# Side-chain swaps in an antibody against an Lcl C-terminal domain protein

The target was an Lcl C-terminal domain-containing protein from Betaproteobacteria: MVYDRAADLTWLIDWNAAAGSAFDDGSSAQDGRMSWASAMAWADALQWGGVDDWRLPTAVPCFGFGCQNSEIGRLWYEVLGNRAGLPAVNTEPFEHVAFAPYWTGTAQAGAPAQAWYFNTLGGSQNLLPLAAQAHAVAVRQGDVLSQVPEPPMAWLALAGLAITACASRRLRPAAQP

The starting binder was an antibody Fv, numbered sequentially along each chain: VH: EVQLVESGGGLVQPKGSLKLSCAASGFTFSIFSMNWVRQAPGKGLEWVARIEDITLDYVTYYADSVKDRFTISRDDSQSMLYLQMNNLKTEDTAMYYCVRDYGDYWGQGTSVTVSS VL: DIQMTQSPASLSASVGETVTITCRASGNIFNDLAWFQQKQGKSPQLLVYNADNLKDGVPSRFSGSGSGTQYSLKINSLQPEDFGSYYCQHLTFFPYTFGGGTKLEIK

The site combined target loops carrying Arg33, Phe63, Phe65, Leu86, Pro87 and Leu121 with strands carrying Pro101, Gln108, Tyr117, Asn119 and Leu128. The antibody's CDR-H1 loop lay against the target's Phe65 and Pro87, CDR-H2 spanned Arg33, Pro101 and Asn119, and the light chain met Phe63 and Gln108.

All structures and binding outcomes here were computed, not measured. Each candidate was built from, and compared with, the current lead, which began as the starting design.

## Candidate 1

With heavy-chain I31T and Y102K and light-chain D32N, predicted binding suffered badly, and no reliable complex emerged. Ile31 had nestled among the target's Phe65, Leu86, Pro87, Leu121 and Gly122, a greasy patch that smaller, polar threonine may cover poorly. Tyr102 had rested on target Gly64, and Asp32 on target Phe63. No single swap could be blamed.

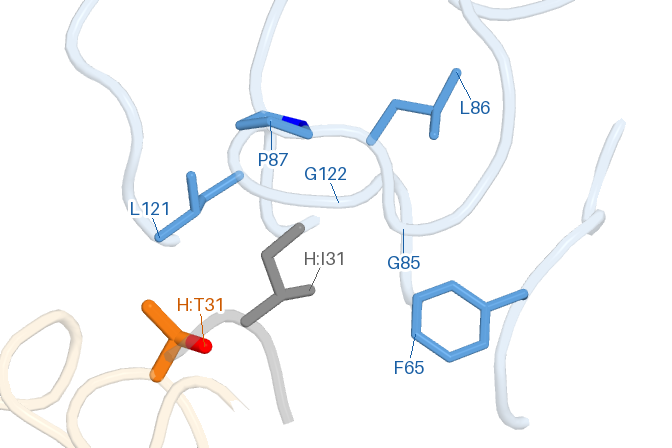
Heavy-chain I31T near target Phe65, Leu86 and Leu121, with the old side chain gray, the new one orange and target residues blue. In every panel, a dashed line is a polar contact in that particular model; the text counts only contacts that most of the models share.

## Candidate 2

Once heavy-chain T55I and D57S and light-chain F30A were introduced, the modelled interaction weakened sharply, leaving the binding position uncertain. In CDR-H2, Thr55 had hydrogen-bonded to target Asn119, and Asp57 had formed a salt bridge with target Arg33. Isoleucine has no hydroxyl and serine no charge, while alanine removed the ring that had leaned on target Gln108.

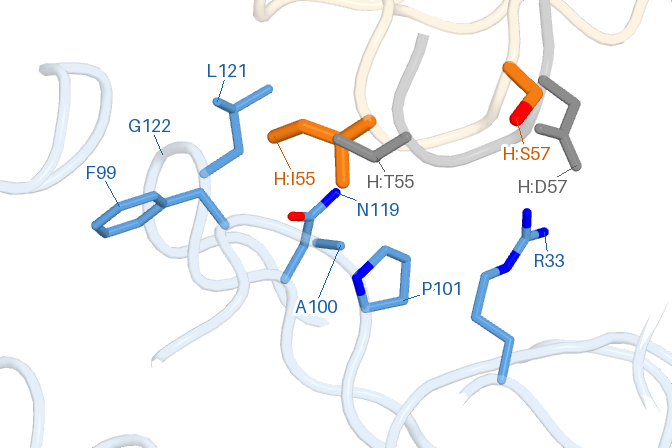
Heavy-chain T55I and D57S, overlaid on the earlier pose, near target Arg33, Pro101 and Asn119.

## Candidate 3

Heavy-chain L56P and Y102T were expected to weaken binding greatly. Leu56 had covered the target's Pro101 and Leu128; proline reaches less far and constrains the backbone, so it may have distorted CDR-H2. Threonine also replaced the CDR-H3 ring beside target Gly64. Without a dependable structure, the cause remained open.

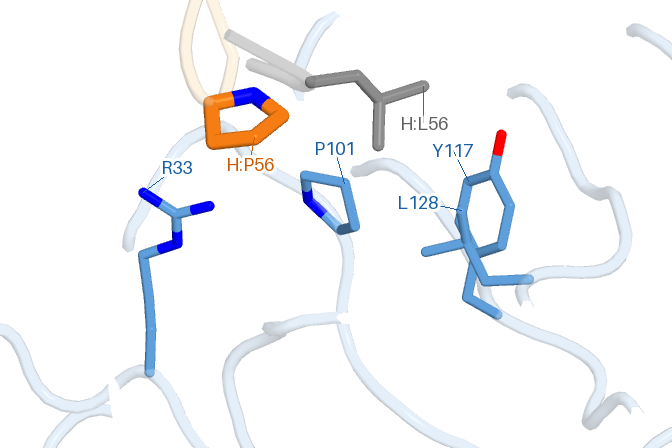
Heavy-chain L56P, overlaid on the earlier pose, near target Pro101, Tyr117 and Leu128.

## Candidate 4

For heavy-chain T28N, T55N and L56I, predicted binding fell steeply, and the antibody found no convincing placement. Thr28 had touched target Pro87, while Thr55 and Leu56 shared target Pro101. Asparagine is more polar than threonine, and isoleucine branches closer to the backbone than leucine, so either change might fit these nonpolar surfaces less well.

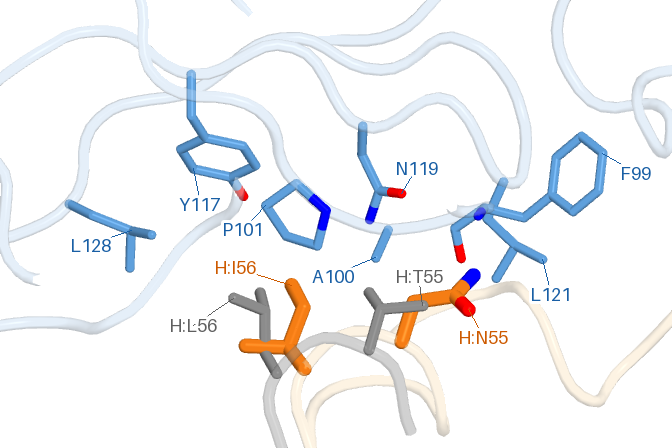
Heavy-chain T55N and L56I, overlaid on the earlier pose, near target Pro101, Asn119 and Leu128.

## Candidate 5

Once heavy-chain F32G, L56G and Y102F went in, the computed interaction became far weaker, with no trustworthy pose. The glycines deleted the side chains that had covered the target's Phe65 and Gly85 (Phe32) and its Pro101 and Leu128 (Leu56). That probably mattered more than Tyr102 losing its hydroxyl.

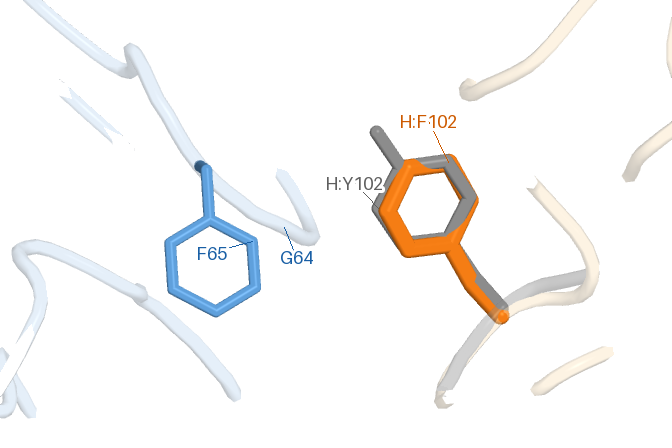
Heavy-chain Y102F, overlaid on the earlier pose, near target Gly64 and Phe65.

## Candidate 6

Heavy-chain Y102Q and light-chain D32N were expected to improve binding, and this candidate became the current lead. Gln102 only grazed the target's Phe63, Gly64 and Asn126, so the tyrosine ring appeared dispensable. Asn32 stayed against target Phe63, where a neutral amide may be easier to bury than a charged aspartate. Heavy-chain Leu56 also gained contact with target Tyr117.

Since D32N had been in candidate 1 as well, it could evidently be tolerated, although neither swap was tested alone.

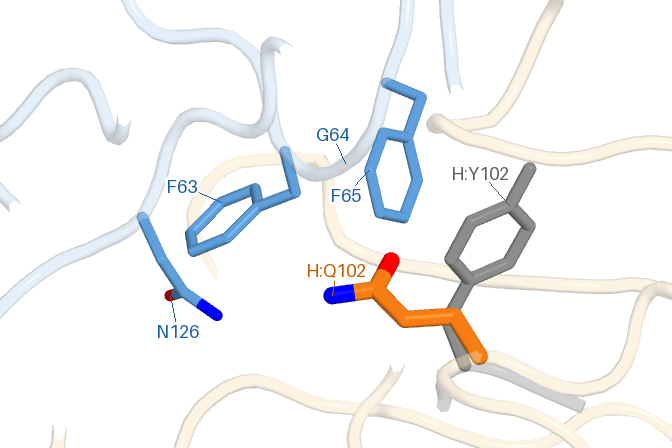
Heavy-chain Y102Q near target Phe63, Gly64 and Asn126.

## Candidate 7

With heavy-chain T28F and light-chain F30K and N50I, predicted binding suffered. Phe28 added target Leu86 to its Pro87 contact, and Lys30 hydrogen-bonded to target Gln108 and the Ala109 backbone. Ile50 still touched target Phe63 but could not reproduce asparagine's hydrogen bond to that residue's backbone. This loss may have outweighed the new contacts.

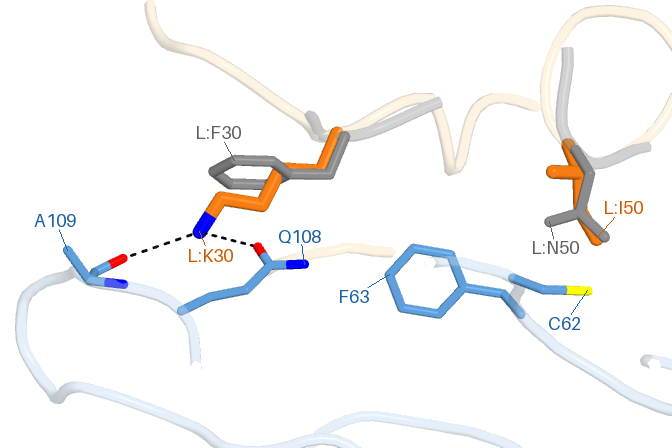
Light-chain F30K and N50I near target Phe63, Gln108 and Ala109.

## Candidate 8

Once heavy-chain F32K and D53N were introduced, the modelled interaction weakened drastically, and no credible complex formed. Lysine put a charge where an aromatic ring had met target Phe65, plausibly a costly exchange. Asp53 had only skimmed the target's Asn119 and Leu121, but neutralizing it may also have contributed.

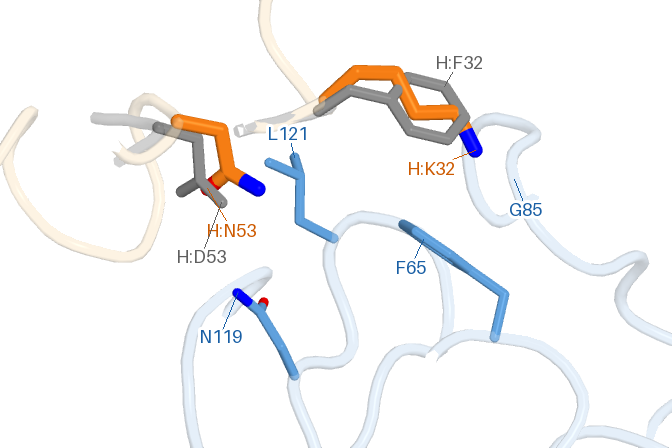
Heavy-chain F32K and D53N, overlaid on the earlier pose, near target Phe65, Asn119 and Leu121.

## Candidate 9

Heavy-chain S30V and T55V were expected to weaken binding severely, and the pose was unresolved. Ser30 had merely brushed target Leu121. Valine matches the shape of Thr55 but brings a methyl where a hydroxyl had bonded to target Asn119. Leaving that amide without a partner may have hurt, though S30V could share the blame.

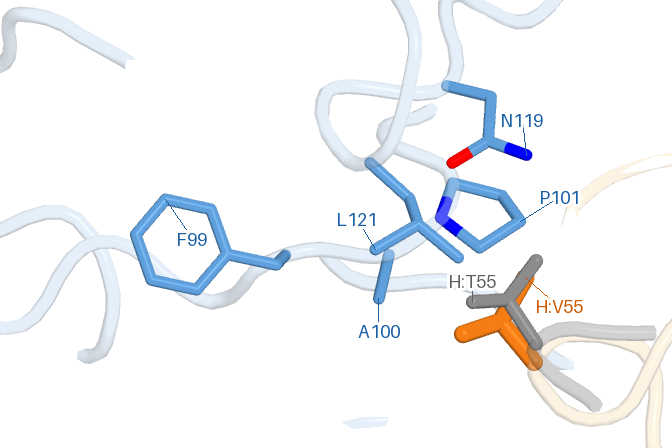
Heavy-chain T55V near target Pro101, Asn119 and Leu121.

## Candidate 10

For heavy-chain D53G and light-chain N50S, predicted binding dropped a long way. Gly53 lost aspartate's light touch on the target's Asn119 and Leu121. Ser50 kept the hydrogen bond to the target's Phe63 backbone but no longer pressed against that residue. These modest losses hardly explained the drop; Asp53 may also have helped shape CDR-H2.

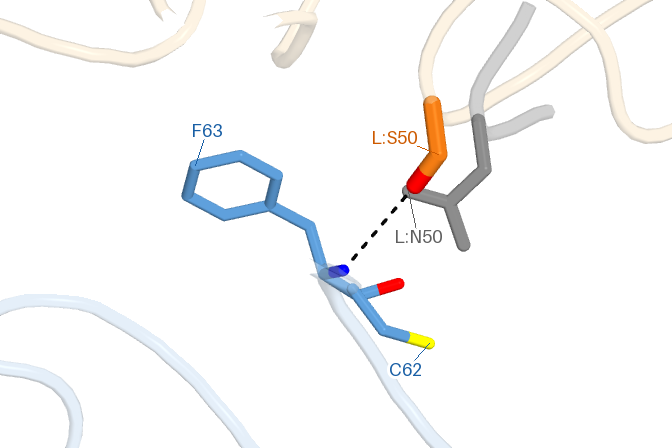
Light-chain N50S near target Cys62 and Phe63.

## Candidate 11

Once heavy-chain Q102N and light-chain F30A were in place, the computed interaction persisted about unaltered, so the current lead stayed. Ala30 scarcely reached target Gln108, while Asn102 settled against target Phe63.

Other contacts shifted too. Light-chain Asn32 moved from target Phe63 to Trp116, light-chain Leu91 and Asn50 picked up target Phe63 and Cys62 respectively, and heavy-chain Thr28 left target Pro87. Gains and losses apparently balanced.

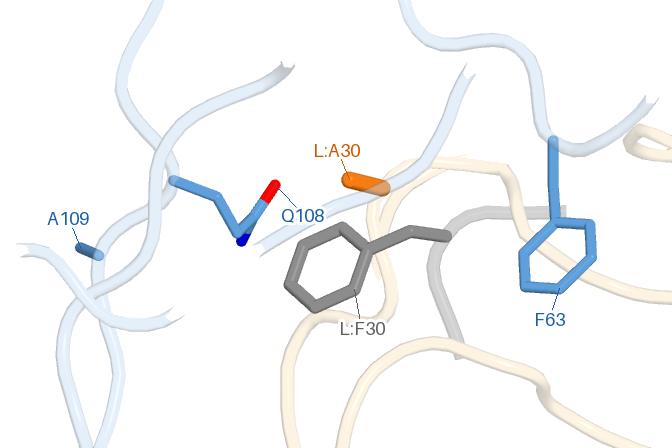
Light-chain F30A near target Phe63, Gln108 and Ala109.

## Candidate 12

Light-chain F30L and Y96A were expected to improve binding, and both were carried forward in the current lead. Leu30, in CDR-L1, kept the contact with target Gln108 and added Phe63, a natural partner for a nonpolar side chain. Position 96, in CDR-L3, had no lasting target contact before or after, so any contribution was probably indirect.

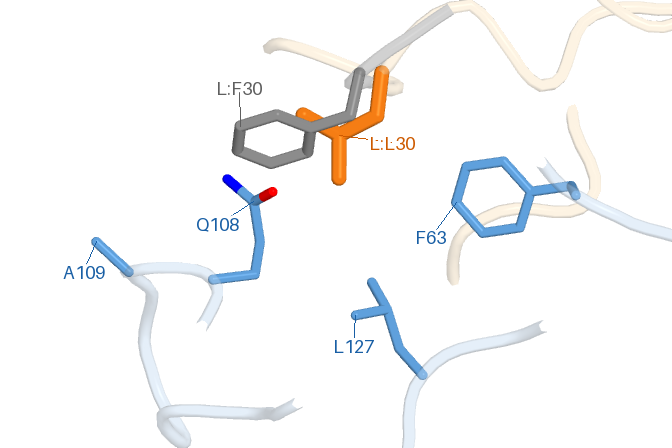
Light-chain F30L near target Phe63, Gln108 and Leu127.

## Candidate 13

With heavy-chain D57Y and D101F, predicted binding was essentially unaffected, and neither swap was kept. Tyr57 traded the salt bridge with target Arg33 for a hydrogen bond and close contact. Phe101 lay against the target's Gly64 and Phe65, whereas aspartate had only grazed Phe65. The extra packing may simply have offset the lost charge pair.

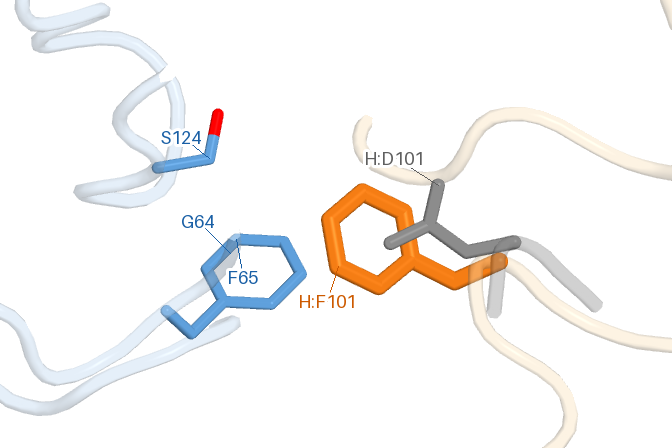
Heavy-chain D101F near target Gly64, Phe65 and Ser124.

## Candidate 14

Once heavy-chain T55G and Q102N and light-chain F94V were introduced, the modelled interaction strengthened, making this the current lead. Gly55 gave up threonine's hydrogen bond to target Asn119 and most of its contact with Ala100, Pro101 and Leu121. However, heavy-chain Asp53 now bonded to Asn119 instead.

Glycine may have given the loop room or flexibility for that handover, which isoleucine, asparagine and valine would not offer. Asn102 and Val94 made no stable target contacts, but their share of the gain could not be separated out.

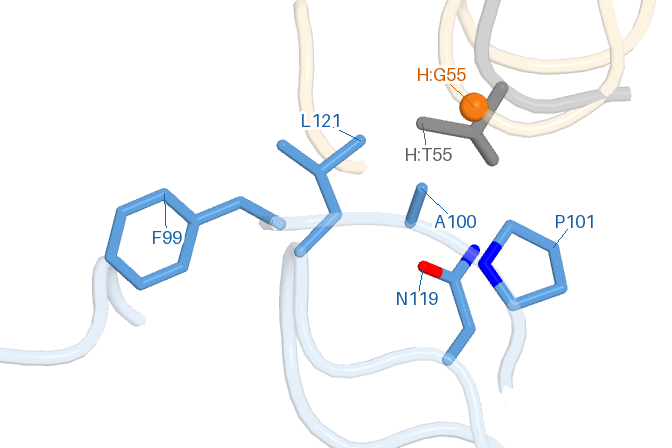
Heavy-chain T55G near target Pro101, Asn119 and Leu121.

## Candidate 15

Heavy-chain D101Y and light-chain F93L were expected to leave binding much as it was, and the current lead stood. Like phenylalanine before it, Tyr101 covered the target's Gly64 and Phe65 without a net gain. Position 93 only skimmed target Gln114 with either side chain, leucine also brushing Pro112.

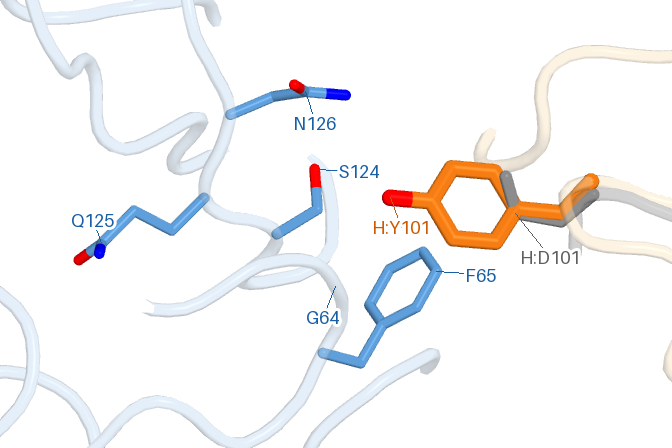
Heavy-chain D101Y near target Gly64, Phe65 and Asn126.

## Candidate 16

For heavy-chain I31L and light-chain L30F, predicted binding suffered. Leu31 retained most of isoleucine's neighbors but lost target Phe65, even as heavy-chain Ile54 gained target Leu121. Phe30 touched the target's Phe63 and Gln108 just as leucine had. The contacts therefore pointed toward the altered branching at position 31, without proving it responsible.

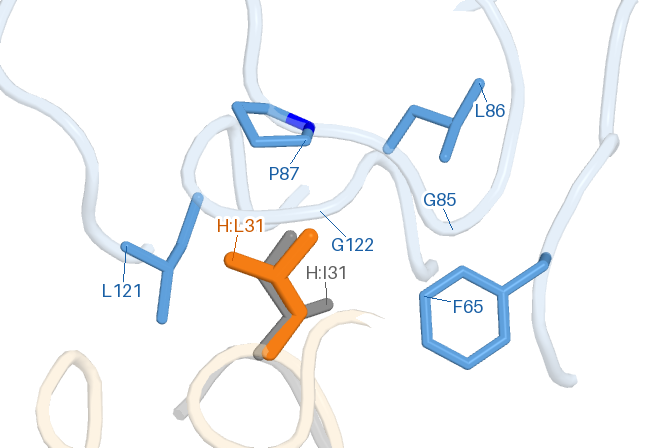
Heavy-chain I31L near target Phe65, Pro87 and Leu121.

## The final design

Candidate 14 was the best overall, with a confidently modelled interface and far better predicted binding than the start. It carried heavy-chain T55G and Y102N and light-chain F30L, D32N, F94V and Y96A.

Its sequence was: VH: EVQLVESGGGLVQPKGSLKLSCAASGFTFSIFSMNWVRQAPGKGLEWVARIEDIGLDYVTYYADSVKDRFTISRDDSQSMLYLQMNNLKTEDTAMYYCVRDNGDYWGQGTSVTVSS VL: DIQMTQSPASLSASVGETVTITCRASGNILNNLAWFQQKQGKSPQLLVYNADNLKDGVPSRFSGSGSGTQYSLKINSLQPEDFGSYYCQHLTFVPATFGGGTKLEIK

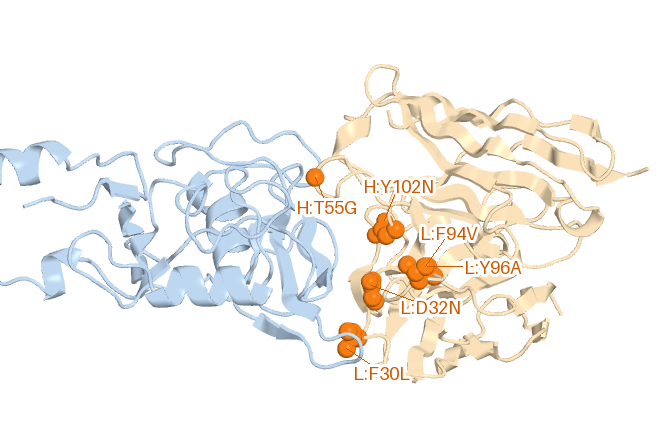
The whole final complex, with the target pale blue, the binder pale orange and side chains that differ from the start as orange spheres.

## What this target wants

Because swaps always came in groups, each preference is an inference. The predictions favor hydrophobic heavy-chain residues on the target's nonpolar patches: Ile31 and Phe32 around Phe65, with Ile31 extending to Leu86, Pro87 and Leu121, and Leu56 across Pro101, Tyr117 and Leu128. Heavy-chain Thr28 adds contact with target Pro87.

They also favor well-placed polar partners: heavy-chain Asp53 for target Asn119, with glycine nearby at position 55, and heavy-chain Asp57 for target Arg33, though tyrosine there seemed tolerable. Around target Phe63, they favor neutral light-chain residues: Leu30, Asn32 and an Asn50 that hydrogen-bonds to the target backbone.

The predictions argue against shrinking, charging or reshaping heavy-chain positions 31, 32 and 56, and against replacing heavy-chain Asp53 or light-chain Asn50. Aromatic rings in CDR-H3 appeared unnecessary: those at position 101 brought no predicted net benefit, and a small amide sufficed at position 102.